# Reading a minibinder interface, change by change

The target is a dinitrogenase iron-molybdenum cofactor biosynthesis domain-containing protein from Thermoplasmata: MKVCIPCESPGGPDAAIATPFEETGVLDYYDVHPDGMFEHTSQMRNCGEATCSDPVDAIVGRKVEVVIVTSLSPSSLMRFHNEGVKVLVTDNPSVRATLDLLASGKLQELTMDRFAELGNNKR

The starting binder, our first lead, has 88 residues: SKELKKAQDYLDKIADFAYVKYKKGVDKKEIKKELKKMMKEVLEDKKLVKLFKELLKDKWIRKMFKIFKDFVENNFGDEFKEFFEKVA

Predicted complex (target, then binder):
Amino acid sequence: MKVCIPCESPGGPDAAIATPFEETGVLDYYDVHPDGMFEHTSQMRNCGEATCSDPVDAIVGRKVEVVIVTSLSPSSLMRFHNEGVKVLVTDNPSVRATLDLLASGKLQELTMDRFAELGNNKR
Amino acid sequence: SKELKKAQDYLDKIADFAYVKYKKGVDKKEIKKELKKMMKEVLEDKKLVKLFKELLKDKWIRKMFKIFKDFVENNFGDEFKEFFEKVA
Repeated sequence: MKVCIPCESPGGPDAAIATPFEETGVLDYYDVHPDGMFEHTSQMRNCGEATCSDPVDAIVGRKVEVVIVTSLSPSSLMRFHNEGVKVLVTDNPSVRATLDLLASGKLQELTMDRFAELGNNKR
Repeated sequence: SKELKKAQDYLDKIADFAYVKYKKGVDKKEIKKELKKMMKEVLEDKKLVKLFKELLKDKWIRKMFKIFKDFVENNFGDEFKEFFEKVA
């Protein structure tokens, strides 16, 4: 499974996941295997530019299956959905802990319908 | 078209701004002030209003826009109603 985890500098499994997603400076890419093992395959700083102006385009361009976030805007979610990238949500800001949760099948997919439900229930 | 793509990028920017700043814990009064400015710039540009209406013919952009509208009204109040009525 090809996964992107937007995170804080310097990245890697000991980093914190970016909050907010849209202001991420580091994109880490992992191969996650069916047995729960993972490999850190590459890293991109600032989406390959001096500053990261559009992390969605950068991630879509890498053709990953999954991106893992703590939260994101509905526009970012729609754009991932339209490009066939699955968005999973984690409550844990640790990259390593989040990879363990992914391997255990404990991360929930965020869909447009789920996002709409969460927004309407915010009160 | 190139103009429609630029309009979509600006619509996305407005939605991203409000949501991202809210999640960062920026003071709601400051978010509201800038959001009013961005929306006023749209409403004063009749070509951009027409482009937004064209974008909203797309089912997924309409769904995203409704989520954005509900988020704005729930967190910043009803004073943005004119914007949502004129671009829909």

Two binder helices meet the site. Helix 1 runs past target L72 to S75 and reaches a loop carrying P20, E22 and E23. Helix 4 covers a largely nonpolar patch formed by target P74, M78, M112 and F115. All structures and binding outcomes here come from computer prediction, with nothing measured at the bench.

## Helix 4 and the patch around target M78

Q: What happens if helix 4 takes W60N/K63L/M64S?

A: The combination is predicted to impair binding severely. In the lead, binder W60 and M64 share target M78, while binder K63 forms a salt bridge with target D113. The variant has no reliable placement. Lost nonpolar surface is a plausible cause, but we cannot single out one change.

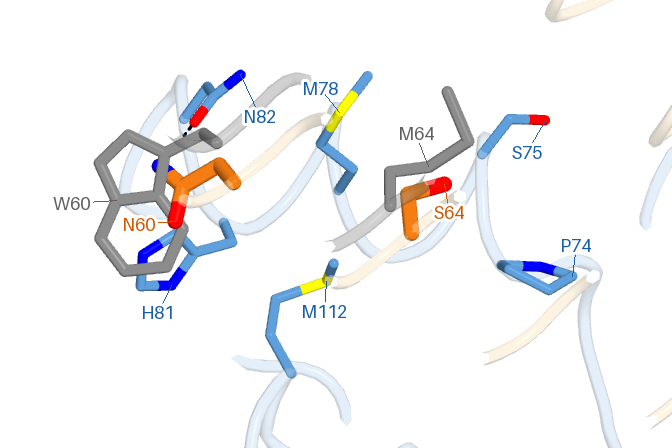
M64S and W60N near target P74, M78, H81 and M112, with old side chains gray, new ones orange and target residues blue. Each close-up shows one of several predicted models, with close polar atoms joined by dashes; only those that persist from model to model count as bonds in the text.

Q: How about Y22N/M64K/I67V, spanning both helices?

A: By the model, this design is far less likely to bind, and its position is uncertain. Binder Y22 only grazes target K122, whereas binder M64 and I67 both rest on target P74. Adding charge and trimming bulk there may spoil the packing, though the three effects are entangled.

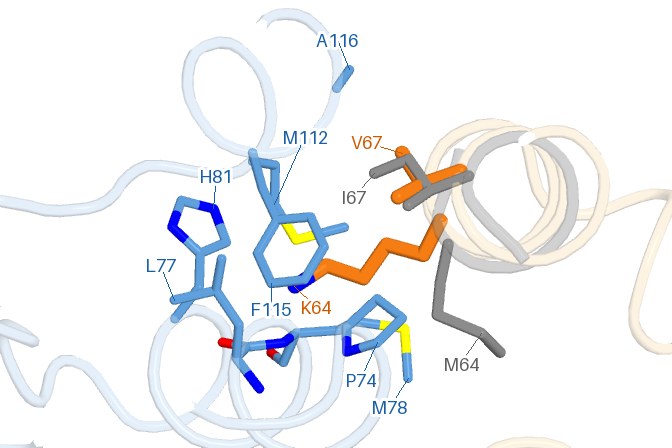
M64K and I67V, laid onto the earlier design's pose, near target P74, M78, F115 and A116.

Q: And M64W alone?

A: It is expected to hurt greatly. Binder M64 fits against target P74, S75 and M78, and with tryptophan no convincing complex emerges. Being nonpolar is apparently not enough: the space may need methionine's slim, flexible chain.

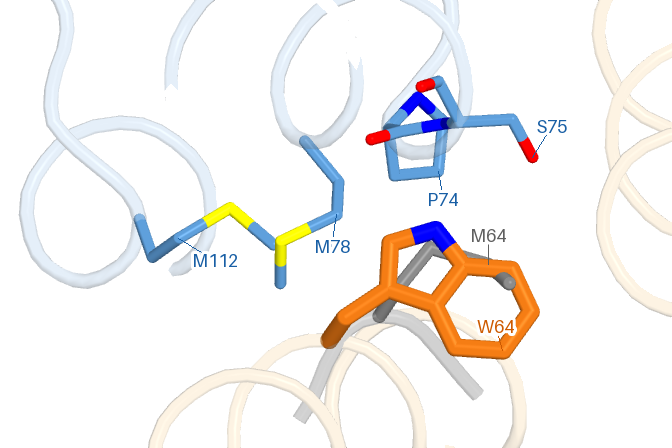
M64W beside target P74, S75, M78 and M112.

## The middle of helix 1

Q: What does Y19M do?

A: The model makes binding much less likely. Binder Y19 spreads across target L72, S73, P74 and F115. The variant cannot be placed with confidence, so we can only infer that a thin chain fails to replace the broad ring.

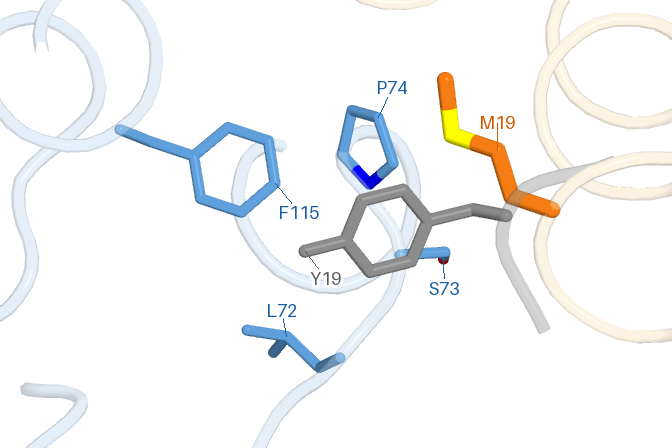
Y19M beside target L72, S73, P74 and F115.

Q: What would you expect from D16Y?

A: A large impairment of binding is predicted, with no dependable arrangement of the pair. Binder D16 sits near the like charge of target E22, but also hydrogen-bonds to target S73. That bond may outweigh the repulsion, or tyrosine may simply be too big.

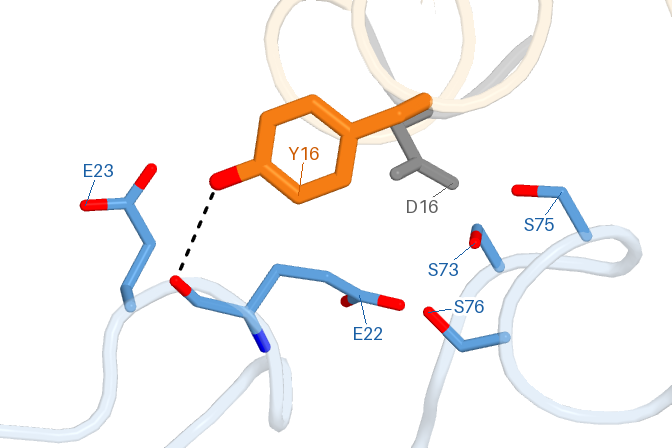
D16Y among target E22, E23, S73, S75 and S76.

Q: Suppose we combine Y19K/K63R/F71L?

A: Together they are expected to hurt badly, leaving the binding geometry unresolved. Arginine could in principle still pair with target D113, and binder F71 has no lasting target contact. Losing the ring at binder position 19 is a natural suspect after Y19M, but is not isolated here.

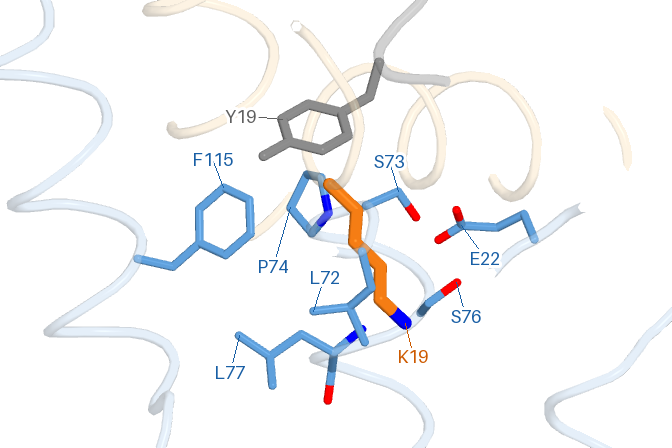
Y19K, laid onto the earlier design's pose, near target L72, S73, P74 and F115.

## The far ends of helices 1 and 4

Q: What follows from reversing a charge with K24E?

A: This is predicted to impair binding. Both side chains touch target P20, but lysine forms a salt bridge with target E23, whereas glutamate puts a like charge beside it. Attraction presumably turns into repulsion.

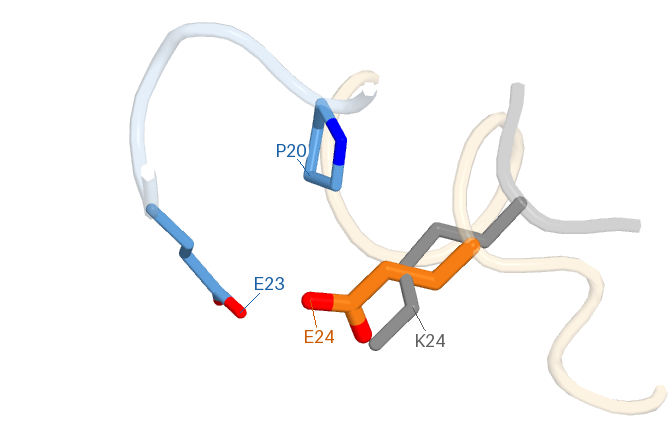
K24E beside target P20 and E23.

Q: What about adding a hydroxyl with F71Y?

A: The design is less likely to bind, by the model. Neither ring keeps in contact with the target from this spot on helix 4, so the contacts do not explain the result.

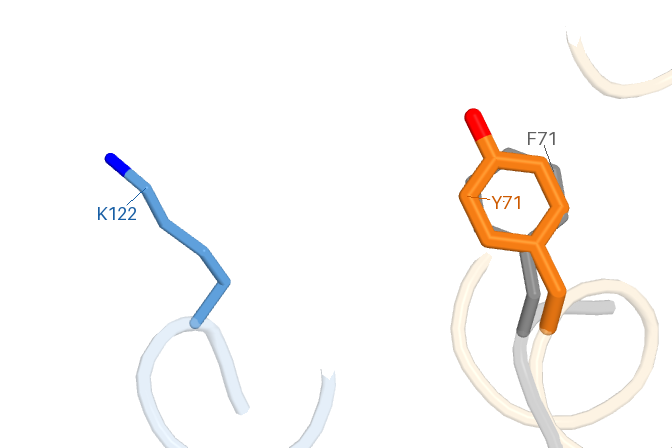
F71Y shown with target K122.

Q: How does V20N fare on helix 1?

A: It is expected to hurt. Binder V20 lies against target P20, E22 and E23. Asparagine keeps the first two, but both it and binder K24 lose their packing against target E23. A branched, nonpolar side chain seems to fit this loop better, despite the loop's charge.

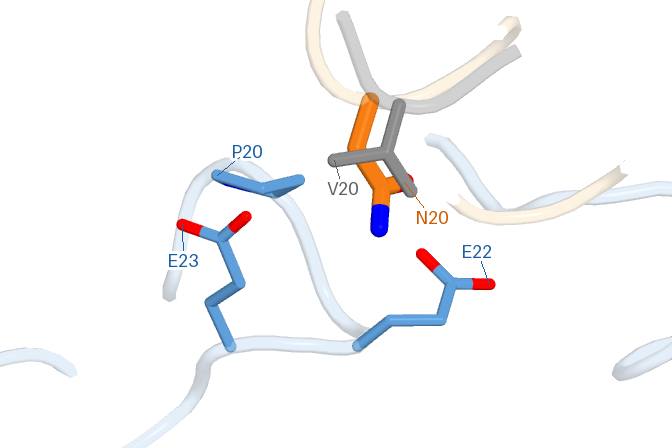
V20N beside target P20, E22 and E23.

Q: And N74T on helix 4?

A: Predicted binding is about the same, so the starting design remains the current lead. Binder N74 has no regular partner, and threonine merely brushes target N121. Binder K23 gains a hydrogen bond to the backbone of target R123, with no evident net benefit.

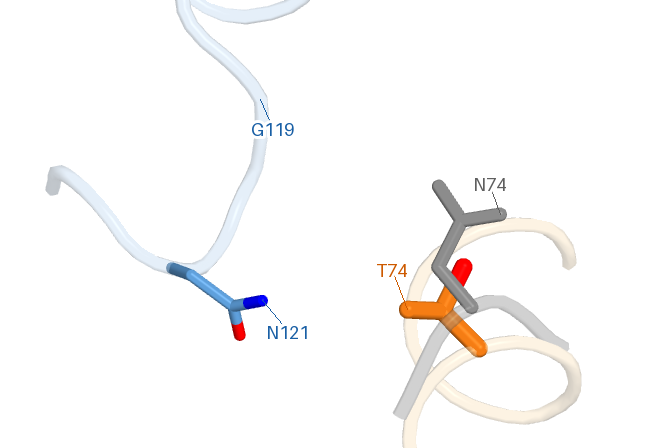
N74T near target G119 and N121.

## Facing target M78 and M112

Q: What comes of I61M?

A: The model sees essentially no difference, and the lead keeps I61. Both side chains lean on target M78, which suggests that this helix 4 position accepts more than one nonpolar shape.

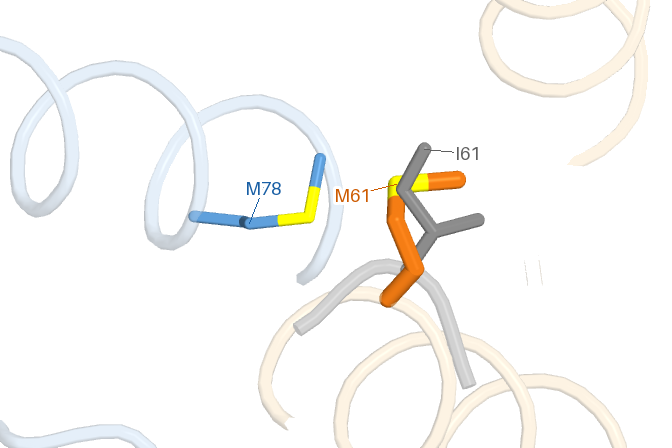
I61M beside target M78.

Q: What does K63L do by itself?

A: It is predicted to improve binding, and this design becomes the current lead. Leucine gives up the salt bridge to target D113 but packs against both D113 and M112. Further along, binder N74 gains a hydrogen bond to the backbone of target G119. Salt bridges exposed to water often contribute little, so nonpolar packing may be the better bargain. The trouble with W60N/K63L/M64S therefore probably lies in its other changes.

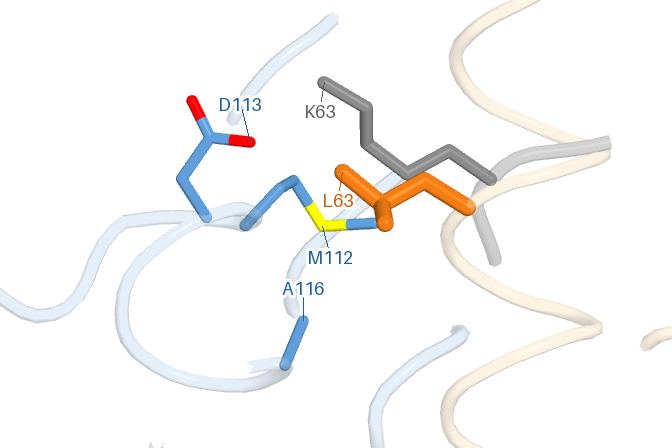
K63L beside target M112, D113 and A116.

Q: On that lead, what about D12Y/W60N/N74D?

A: The set is expected to hurt and is not kept. Binder Y12 extends beyond target S75 to M78 and R79. Binder N60 touches target M78 and hydrogen-bonds to N82, but loses tryptophan's hold on target H81 and M112. Binder D74 loses the bond to target G119. The losses may outweigh the gains, though we cannot apportion them.

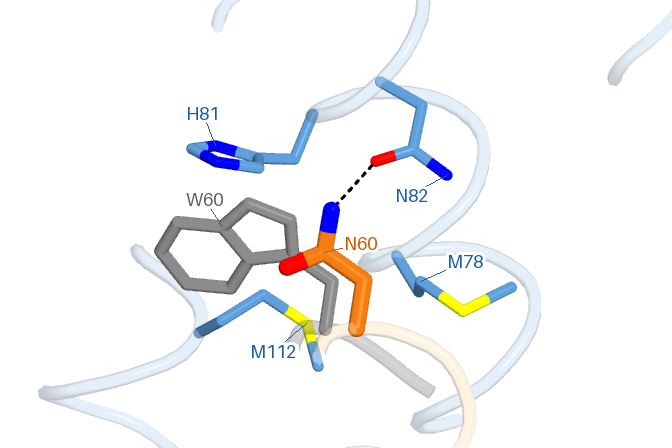
W60N among target M78, H81, N82 and M112.

## Helix 1 from target S75 to P20

Q: Where does D12Q/K23E/K24R take us?

A: By the model, binding becomes more likely, and all three changes enter the current lead. Binder Q12 keeps the packing on target S75, adds a hydrogen bond to it and reaches target M78. Where binder K23 scarcely meets target S71, its glutamate replacement hydrogen-bonds there and rests on target P20. Binder R24 preserves the salt bridge to the target's own E23.

Elsewhere, binder L63 gains contact with target A116, while binder D16 loses a hydrogen bond to target S75. Broader coverage may explain the gain, but the credit belongs to the group.

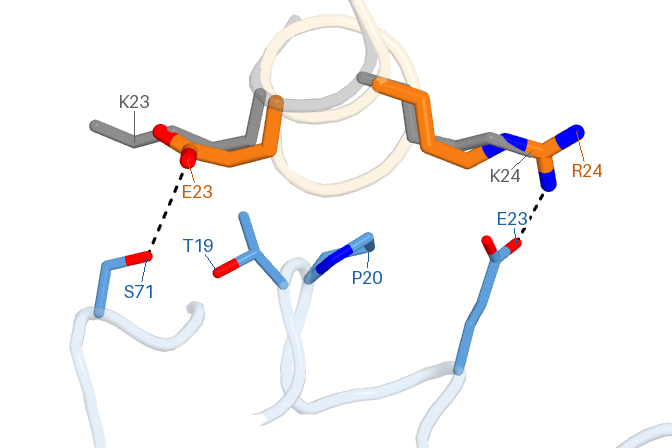
K24R and K23E near target T19, P20, E23 and S71.

Q: What if we introduce a charge with A15D?

A: This is expected to help, and it joins the current lead. Alanine makes no consistent contact, whereas aspartate nestles against target P74 and S75 and hydrogen-bonds to both the backbone and side chain of S75. These residues begin a target helix, where free backbone NH groups typically welcome a carboxylate.

That fit plausibly outweighs the costs: binder Q12 and W60 lose hydrogen bonds to target S75 and H81, respectively, and binder R24 loses packing on target E23. Binder Q12 also picks up target R79.

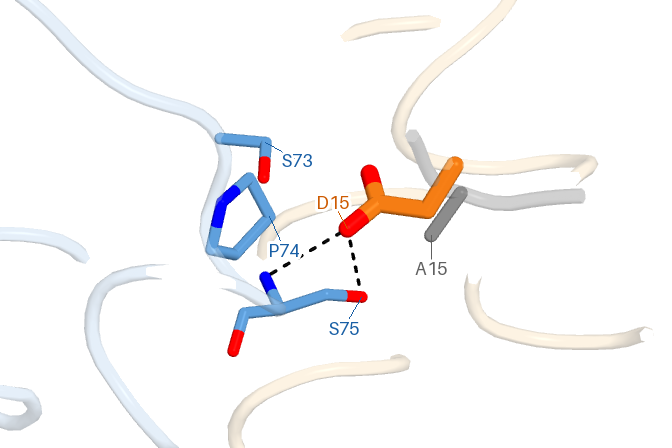
A15D beside target S73, P74 and S75.

## Helix 4 from target M112 to R123

Q: Does moving a branch, with L63I, matter?

A: Binding is predicted to hold about level, so L63 stays. Either isomer sits against target M112, suggesting that nonpolar contact matters more here than exact shape.

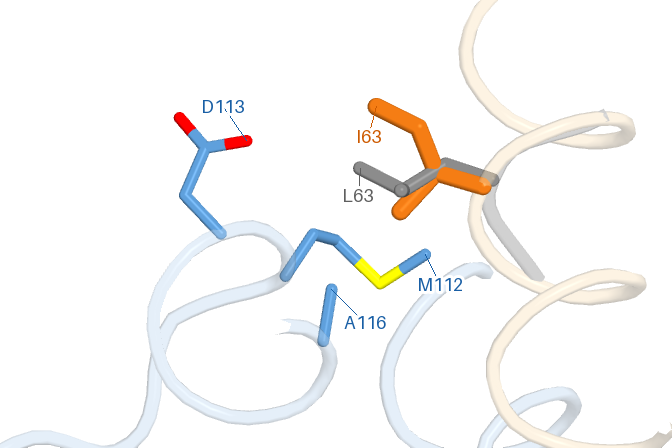
L63I beside target M112, D113 and A116.

Q: What is the effect of E73Y?

A: It is expected neither to help nor to hurt, and the lead keeps E73. The glutamate forms a salt bridge with target R123, while tyrosine finds no stable partner. This peripheral pairing appears dispensable, perhaps because binder D70 also pairs with target R123 in the lead.

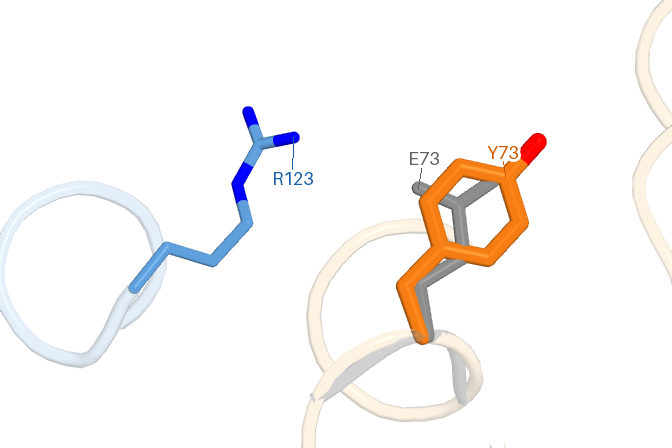
E73Y shown with target R123.

## The whole interface

The best design carries D12Q/A15D/K23E/K24R/K63L. Its interface is confidently predicted, and by the model it is far more likely to bind than the start.

Its sequence is: SKELKKAQDYLQKIDDFAYVKYERGVDKKEIKKELKKMMKEVLEDKKLVKLFKELLKDKWIRLMFKIFKDFVENNFGDEFKEFFEKVA

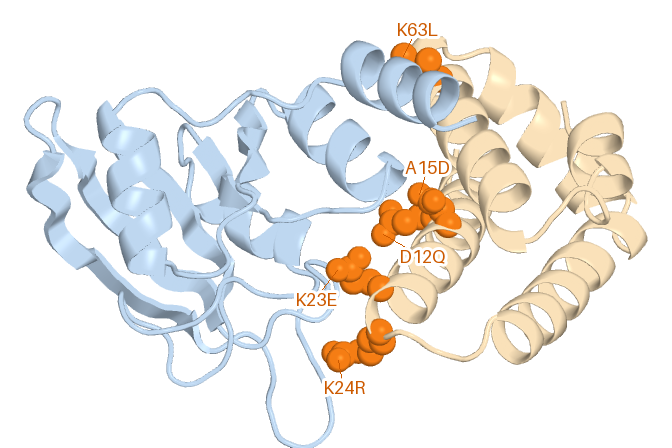
The final complex, with the target pale blue, the binder pale orange and side chains that differ from the start as orange spheres.

The predictions favor a closely fitted nonpolar center over target P74, M78, M112 and F115. Single changes support an aromatic ring at binder position 19 and a flexible methionine at 64. Binder W60 and I67 cover the same patch, though they are changed only in combinations. Binder position 61 accepts isoleucine or methionine, and 63 favors leucine or isoleucine over lysine.

Around that center, the predictions favor short hydrogen-bond acceptors, binder D15 and D16, facing target S75 and S73. The target's acidic loop is best met by a compact nonpolar residue at binder position 20 and a positive one at 24. Binder Q12, E23 and R24 are supported as a set.

The predictions argue against bulky rings at binder positions 16 and 64, removing the ring at 19, asparagine at 20, negative charge at 24 and, for reasons the contacts leave open, tyrosine at 71.